Interviewer: The target is a bacterial DUF4431 domain-containing protein: MRLFLYLTLISAVANAEQCVSYKNTEITGTLYKDTFAGPPNYESIADGDEPETYFIVKLVKPVCVDGGAGADELEENFTDIKNIQLVLNGESTYDSLRTSLGKPVKCTGNLFSAHTGHHHTEVLLSEVKCK

The starting binder is an antibody Fv: VH: EVQLQESGPSLVKPSQTLSLTCSVTGDFISSLTHSWIRKFPGNKLEYMGYIFGEVERDYHPSLKSRISITRDTSKNQYYLQLNSVTTEDTATYYCASGYIFVWGAGTTVTVSS VL: DIVLTQSPATLSVTPGDSVSLSCRASQSRESRLHWYQQKSHESPRLLIKYNSKLLSGIPSRFSGSGSGTDFTLSINSVETEDFGMYFCQQQYYSPITFGGGTKLEIK

Here is the predicted structure of the unmutated complex.
């Protein structure tokens, strides 16, 4: 009796080993911008919510994010992250990155998980420096 | 682990400005959203506002005309100013990080003549 | 502003009882509801975020459920360390608001 070679268990393991960490992280992808409904309701610009425009990196390949063992309430684990919103509070600014829209970028910084209505991807990059 | 500690006066006179400091240890404040919350006598909690990065602020509408939240990343501190206080501003004031997920110990402020 | 109504205001129980604390929001579409515990002379402690996500280090006897306007914090087999105040908090509509709290006390 071959014990039914549980091959279905194997396919999920291969993608978990290439996770990024929260500190000093590099991401690579295509820079784009998007506009979202902001305060007060975060639902509809047409109904009077303020428009908010952010720069986002569409990753070359999806990543997982590893908060480590015993991750606190601020650094969760994520899988299948495809887009990362940038918080331009570091060396890179909206003006300095505007010419990179639609182009490949490589950005470094610190990741954090979404925790306000201004956050439109599950994980964001702050202290951003792109080239 | 992030730890937060509020400091400032325990007594403020009506019409004065309340100024509080939140000191953060165990992480840098540059990457997180930092908030102030207060708890009135009778256990009512009120969110006051947050600061994130250099430009992102949001304040409770009832406080918007008299509140200011600022930071100094070199000292790993952020600050609350509340102008024109009245006795109704008597409360325990908390700073919080990761928006409102991790709270400081709190500091009680009484507004009284 | 979104009003969160917590019930009951006080819940008196014996250790070992299982309890449910209710939080009801005045409007639907709430998807960012958090639960805090505050014991006497302590700061609030986050137990559950986003309706049902239990924080690391919080005992598994705590759980959260609900959607829309109706949310529940459940404690399976209350322990003496669980007595205190419990607050729900919404983070969907500005301004952020808190419920009035439920006091869990020993019978």
């Amino acid at each position: 009796m071959r014990l039914f070679l549980y091959l279905t268990l194997i396919s999920a393991v291969a993608n978990a080993e290439q996770c990024v960490s929260y500190k000093n992280t590099e991401i690579t992808g295509t820079l784009y911008k998007d506009t979202f409904a902001g305060p007060p309701n975060y639902e509809s610009i047409a109904d009077g919510d303020e428009p908010e425009t952010y720069f986002i990196v569409k990753l070359v390949k999806p990543v997982c994010v590893d908060g480590g063992a015993g991750a606190d309430e601020l650094e969760e684990n994520f899988t299948d992250i495809k887009n990362i919103q940038l918080v331009l509070n570091g060396e890179s600014t909206y003006d300095s990155l505007r010419t990179s829209l639609g182009k490949p970028v490589k950005c470094t910084g610190n990741l954090f998980s979404a925790h306000t209505g201004h956050h439109h991807t599950e994980v964001l990059l702050s202290e951003v420096k792109c080239k | 682990e992030v730890q937060l500690q509020e400091s400032g006066p325990s007594l403020v006179k009506p019409s004065q400005t309340l100024s509080l400091t939140c000191s953060v240890t165990g992480d840098f404040i540059s990457s997180l959203t930092h908030s102030w919350i207060r708890k009135f006598p009778g256990n009512k909690l009120e969110y006051m506002g947050y600061i994130f990065g250099e430009v992102e602020r949001d304040y409770h509408p009832s406080l918007k005309s008299r509140i200011s939240i600022t930071r100094d990343t070199s000292k790993n501190q952020y600050y609350l100013q509340l102008n024109s206080v009245t006795t109704e501003d008597t409360a325990t004031y908390y700073c919080a990080s990761g928006y409102i997920f991790v709270w400081g110990a709190g500091t009680t402020v009484t507004v009284s003549s | 502003d979104i009003v969160l109504t917590q019930s009951p205001a006080t819940l008196s129980v014996t250790p070992g009882d299982s309890v449910s604390l209710s939080c009801r929001a005045s409007q639907s579409r709430e998807s960012r509801l958090h639960w805090y515990q505050q014991k006497s002379h302590e700061s609030p402690r986050l137990l559950i975020k986003y309706n049902s996500k239990l924080l690391s280090g919080i005992p598994s006897r705590f759980s959260g459920s609900g959607s829309g306007t109706d949310f529940t914090l459940s404690i399976n087999s209350v322990e003496t360390e669980d007595f205190g105040m419990y607050f729900c908090q919404q983070q969907y509509y500005s301004p952020i608001t808190f419920g009035g709290g439920t006091k869990l006390e020993i019978k």

Where do they meet?

Designer: Mostly on target loops: Pro40 to Glu43, the acidic stretch around Leu74, and Ala114 to His119, beside a strand surface bearing Val87 and Phe112. H: and L: mark the binder's heavy and light chains, each numbered sequentially, and target residues have no prefix. Every structure here is computed, and every verdict on binding comes from a prediction for that interface, not a measurement.

Interviewer: The first round is L:Y50H + L:S56G + L:Q91H + L:Y92F. What happens?

Designer: Predicted affinity falls. L:Gln91, in CDR-L3, hydrogen-bonds to the His115 backbone, while the other original residues only graze the target. The variant has no reliable placement, so no single edit can be blamed.

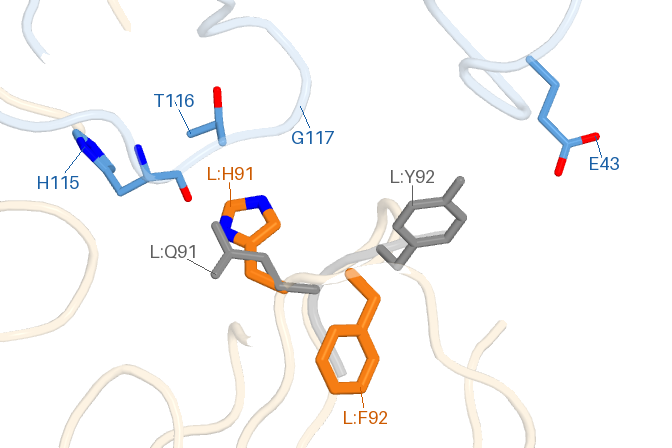
L:Q91H and L:Y92F with Glu43, His115, Thr116 and Gly117, showing old side chains in gray, new ones in orange and target residues in blue. The close-ups each come from a single predicted structure, whose polar contacts are dashed; only those that persist from model to model count as bonds in the text.

Interviewer: What about H:S30T in CDR-H1?

Designer: It is predicted to be harmful. H:Ser30 hydrogen-bonds to Glu127. Threonine keeps the hydroxyl and adds a methyl, but the modelled complex is too uncertain to show why that matters.

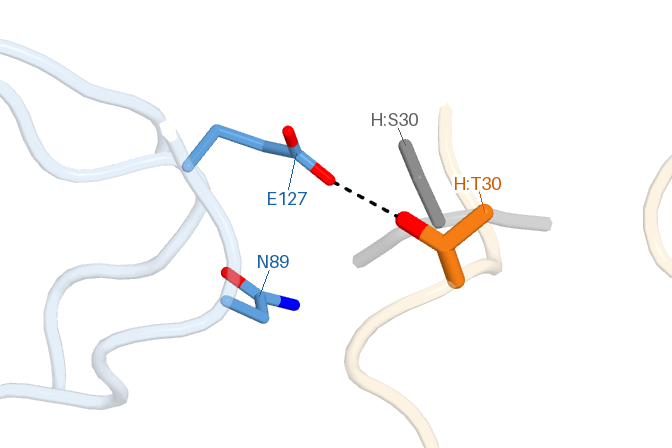
H:S30T with Asn89 and Glu127.

Interviewer: And H:T33I + H:F52L + H:E56Y + L:K53R?

Designer: Together they lower predicted affinity. Originally, H:Thr33 hydrogen-bonds to His115 and H:Glu56 to His118, H:Phe52 lies against Val87 and Phe112, and L:Lys53 pairs with Glu76. Losing a hydroxyl or an aromatic ring could matter, but no dependable pose emerges to check.

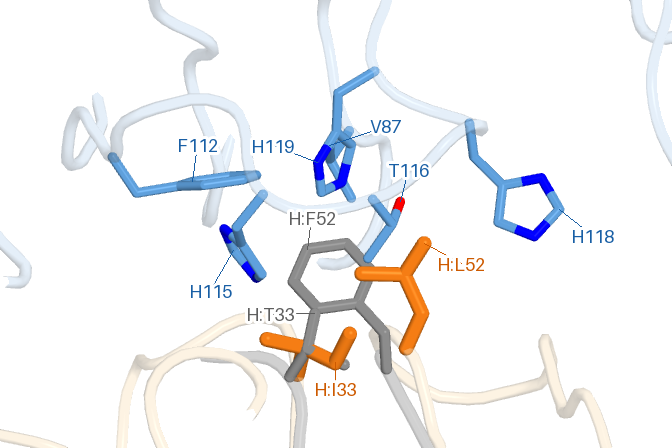
H:F52L and H:T33I, laid onto the earlier design's pose, with Val87, Phe112, His115, Thr116, His118 and His119.

Interviewer: How does L:Y93K do?

Designer: Predicted affinity drops. In CDR-L3, L:Tyr93 rests on Asn41 and hydrogen-bonds to Glu43. Lysine might suit that acid, but it gives up the ring, and its own position is unresolved. The starting design remains the best design so far.

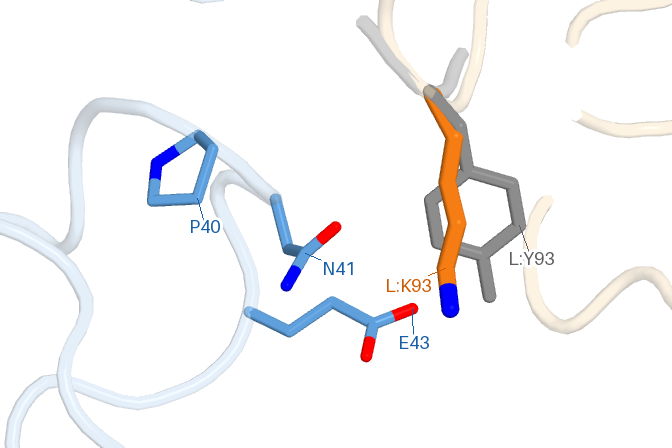
L:Y93K with Pro40, Asn41 and Glu43.

Interviewer: Next is H:S30T + H:V55A + H:G98R + L:Q91G.

Designer: Predicted affinity rises, and all four edits carry forward. In CDR-H3, H:Gly98 only skims Leu74 and His115, whereas arginine forms salt bridges with Asp72 and Glu73 and lies against Leu74. A positive charge plausibly suits this acidic loop, though no edit is isolated here.

H:Thr30 and L:Gly91 lose their predecessors' hydrogen bonds, and H:55 stays clear of the target. Nearby, L:Tyr92 gains a backbone hydrogen bond with Gly117 and L:Tyr93 meets Tyr42, while H:Ser31, H:Leu32 and L:Arg32 lose contacts. H:S30T, unfavorable alone, comes along without evidence that it helps.

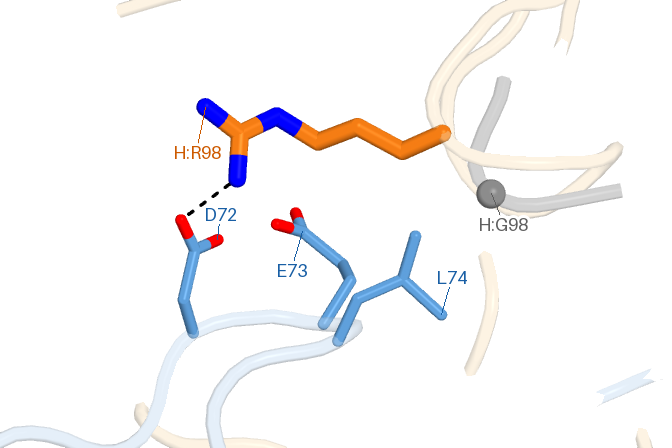
H:G98R with Asp72, Glu73 and Leu74.

Interviewer: What does H:L32N do on that background?

Designer: It is predicted to be helpful, giving a new best design so far. The CDR-H1 leucine has no stable contact by now, and asparagine just brushes Leu74. So light a touch hardly explains the gain.

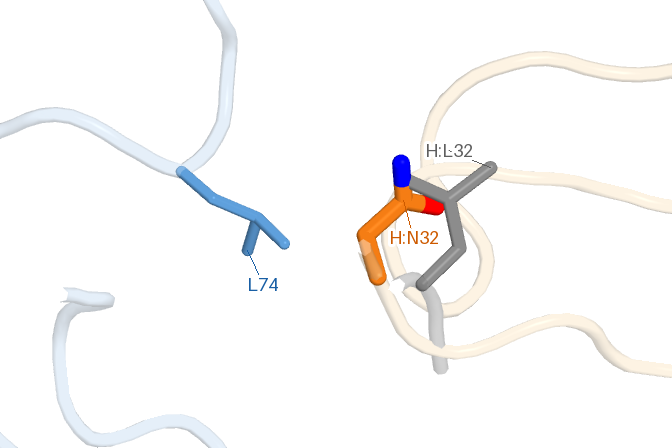
H:L32N with Leu74.

Interviewer: And L:S94W in CDR-L3?

Designer: Predicted affinity falls. Serine sits lightly against Pro39, Pro40 and Tyr42. Tryptophan presses on Tyr42, and H:Asp58 gains a hydrogen bond to His118. Despite those added contacts, the bulk may fit this loop poorly.

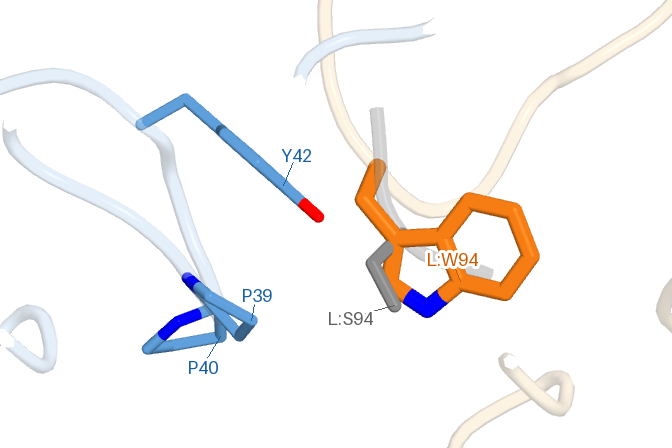
L:S94W with Pro39, Pro40 and Tyr42.

Interviewer: What about H:Y99P?

Designer: It is predicted to be very harmful. H:Tyr99 covers His115 and Thr116, and proline keeps only His115. Some packing appears elsewhere, but H:Arg98 loses its Glu73 salt bridge and its packing against Asp72, and H:Phe101 leaves Glu73. Proline's constrained backbone may distort CDR-H3.

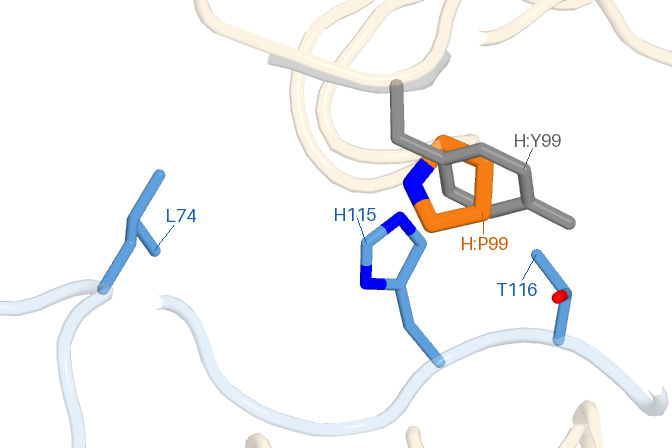
H:Y99P with Leu74, His115 and Thr116.

Interviewer: Then L:Y93F, which removes just a hydroxyl?

Designer: That lowers predicted affinity. Tyrosine's packing against Asn41 dwindles to a graze, and L:Tyr92 stops resting on Gly117. Given the lysine result too, this position seems to want both ring and hydroxyl.

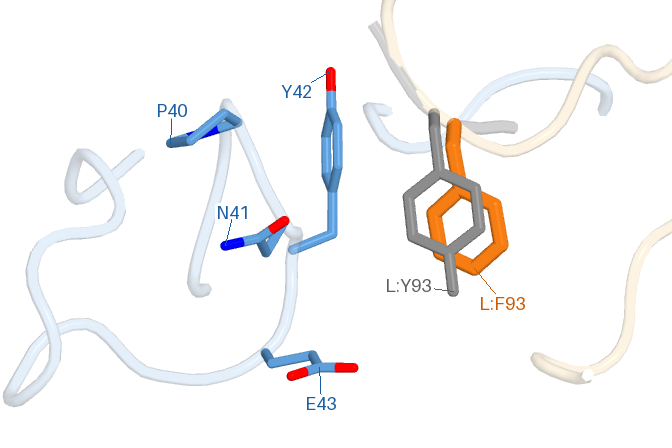
L:Y93F with Pro40, Asn41, Tyr42 and Glu43.

Interviewer: How about H:D58Y in CDR-H2?

Designer: The edit is predicted to be harmful. Neither side chain makes a lasting contact with the target, so the interface offers no explanation.

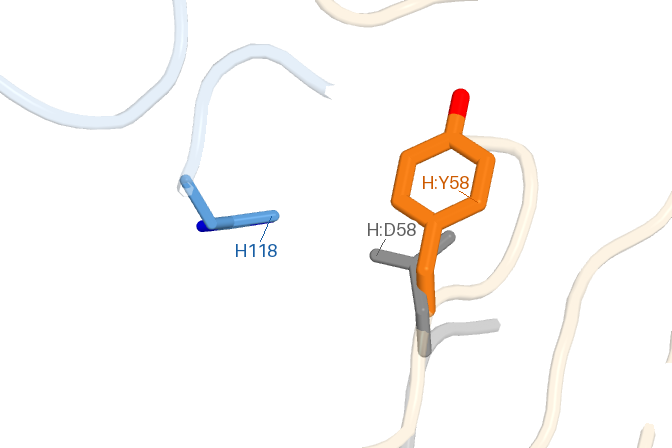
H:D58Y with His118.

Interviewer: Now H:R57I + H:Y99V + L:R32F + L:S94L.

Designer: Predicted affinity falls. H:57 stays off the target, and H:Val99 keeps His115 but loses Thr116. L:Phe32 replaces a hydrogen bond to the Thr116 backbone with packing on His115 and Thr116, while L:Leu94 reaches His118. New polar contacts appear, including H:Arg98 with Glu75, but H:Arg98 and H:Phe101 both let go of Glu73. That echoes the proline variant, though the blame can't be divided.

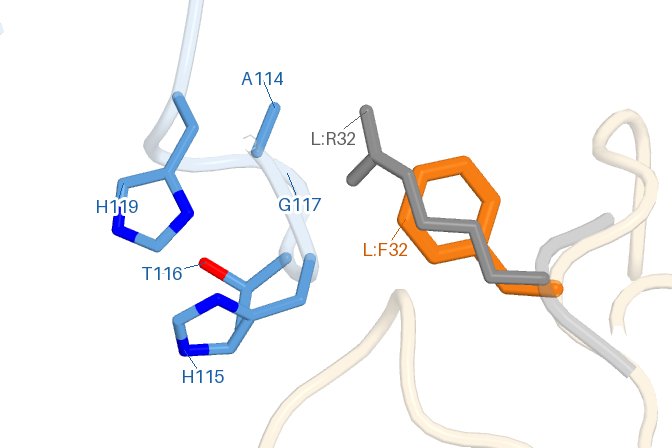
L:R32F with Ala114, His115, Thr116, Gly117 and His119.

Interviewer: What does H:E56Y do alone?

Designer: It reduces predicted affinity. The CDR-H2 glutamate skims Val87 and His119, while tyrosine only skims His118. H:Arg98 trades Glu73 for Glu75, and H:Asp27 pairs with Lys23. The ring gains little, and the shifted salt bridges may be a poor exchange.

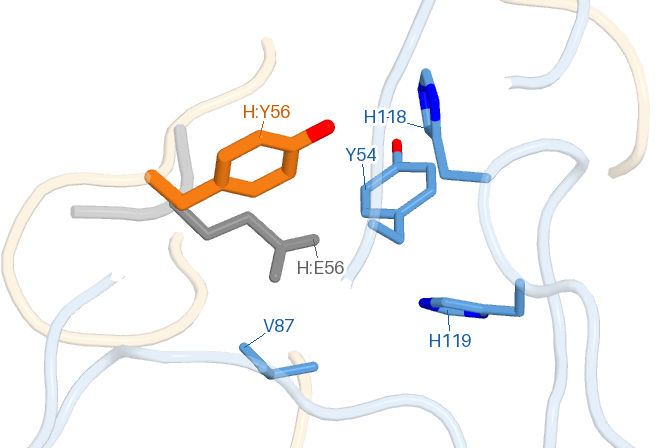
H:E56Y with Tyr54, Val87, His118 and His119.

Interviewer: And H:R98K + H:Y99H + L:L55I + L:Y92F?

Designer: The set is predicted to be harmless, with no clear gain, so it isn't kept. H:Lys98 retains Asp72 and Leu74 but not Glu73, and H:His99 still covers His115 and Thr116. L:Ile55 loses leucine's contact with Glu73. L:Phe92 extends its packing from Gly117 back to Ala114 and hydrogen-bonds with Gly117 backbone to backbone, while L:Tyr50 loses its bond to Ala114. Gains and losses may cancel.

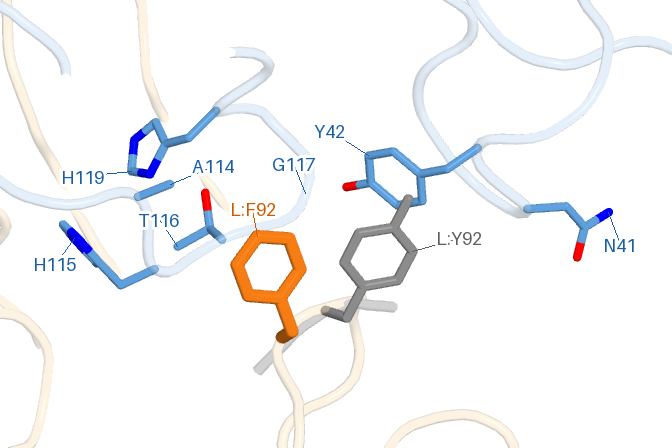
L:Y92F with Asn41, Tyr42, Ala114, His115, Thr116, Gly117 and His119.

Interviewer: What about L:R29T in CDR-L1?

Designer: Predicted affinity declines. Neither residue holds the target steadily in this comparison, although the H:Arg98 salt bridge to Glu73 disappears. Any effect looks indirect.

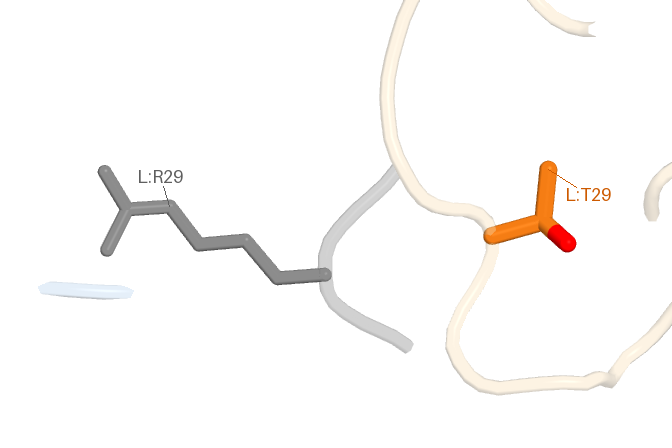
L:R29T, with the old binder laid onto the new pose and no target residue near enough to draw.

Interviewer: And L:R29N?

Designer: It too is predicted to be harmful, again with no stable contact before or after. Both replacements remove a positive charge that pairs with Glu43 in the starting design, so weaker attraction to the target's acids is one possible reason.

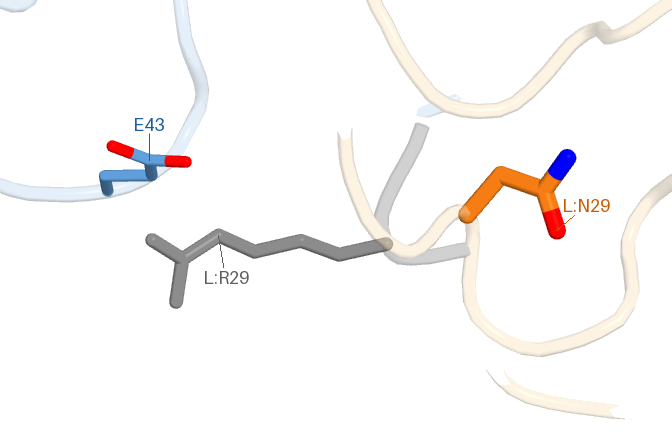
L:R29N with Glu43.

Interviewer: How does H:F52W fare?

Designer: Predicted affinity rises, making this the best design so far. In CDR-H2, phenylalanine lies on Val87, Phe112 and Ser126. Tryptophan keeps Val87 and swaps the others for Tyr54, His118 and His119, so the larger ring probably spans strand and histidine loop better. CDR-H1 gains too: the H:Thr30 backbone hydrogen-bonds to Asn89, H:Asn32 settles against Leu74, and H:Thr33 against His115.

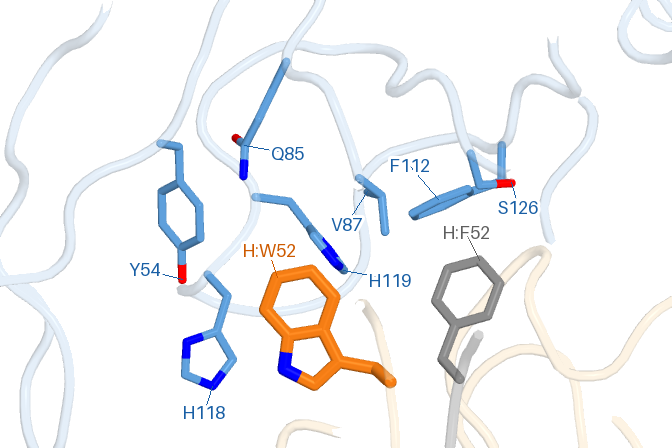
H:F52W with Tyr54, Gln85, Val87, Phe112, His118, His119 and Ser126.

Interviewer: And H:G26R + H:F101L + L:Y50L + L:S56A?

Designer: Predicted affinity falls sharply. H:Gly26 makes no steady contact, but H:Phe101 rests on Glu73 and Leu74, L:Tyr50 hydrogen-bonds to the Ala114 backbone, and L:Ser56 touches Ala71. Removing those rings and hydroxyls may be costly, but the variant can't be placed with confidence and the cause stays open.

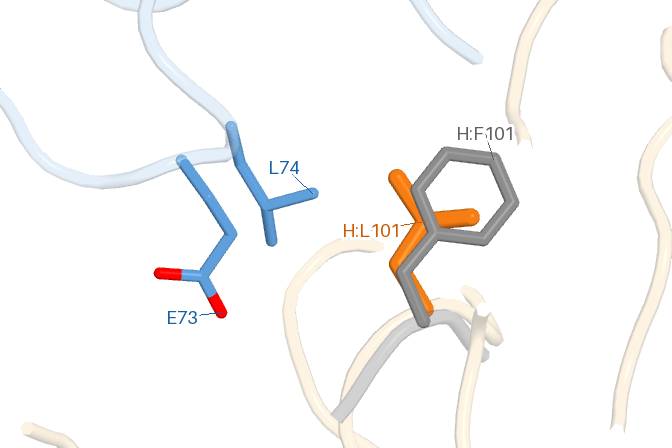
H:F101L with Glu73 and Leu74.

Interviewer: Which design comes out on top?

Designer: The one carrying H:S30T + H:L32N + H:F52W + H:V55A + H:G98R + L:Q91G. Its predicted binding is far better than the start's, with moderate confidence in the modelled interface.

Its sequence is: VH: EVQLQESGPSLVKPSQTLSLTCSVTGDFITSNTHSWIRKFPGNKLEYMGYIWGEAERDYHPSLKSRISITRDTSKNQYYLQLNSVTTEDTATYYCASRYIFVWGAGTTVTVSS VL: DIVLTQSPATLSVTPGDSVSLSCRASQSRESRLHWYQQKSHESPRLLIKYNSKLLSGIPSRFSGSGSGTDFTLSINSVETEDFGMYFCQQGYYSPITFGGGTKLEIK

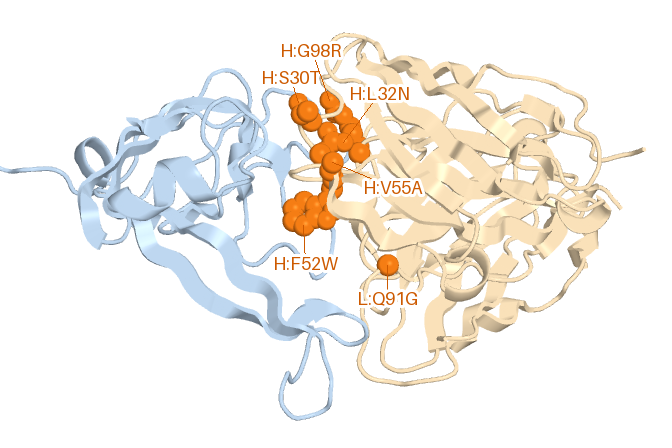
The whole final complex, with the target pale blue, the binder pale orange and side chains that differ from the start as orange spheres.

Interviewer: So what does this target want from a binder?

Designer: The predictions favor a positive side chain at H:98 facing Asp72 and Glu73, with H:Phe101 against Glu73 and Leu74, though neither position is tested alone. At the histidine loop they favor tryptophan at H:52 and an aromatic ring at H:99 over His115 and Thr116. H:Thr33, H:Tyr50 and L:Tyr50 supply hydrogen bonds to that loop, and asparagine suits H:32 beside Leu74.

Along Pro40 to Glu43, they favor tyrosine at L:93, a small serine at L:94 and arginine at L:29. They disfavor proline at H:99, tryptophan at L:94, tyrosine at H:56 or H:58, and neutral replacements for L:Arg29. Extra contacts alone don't guarantee a better predicted interface.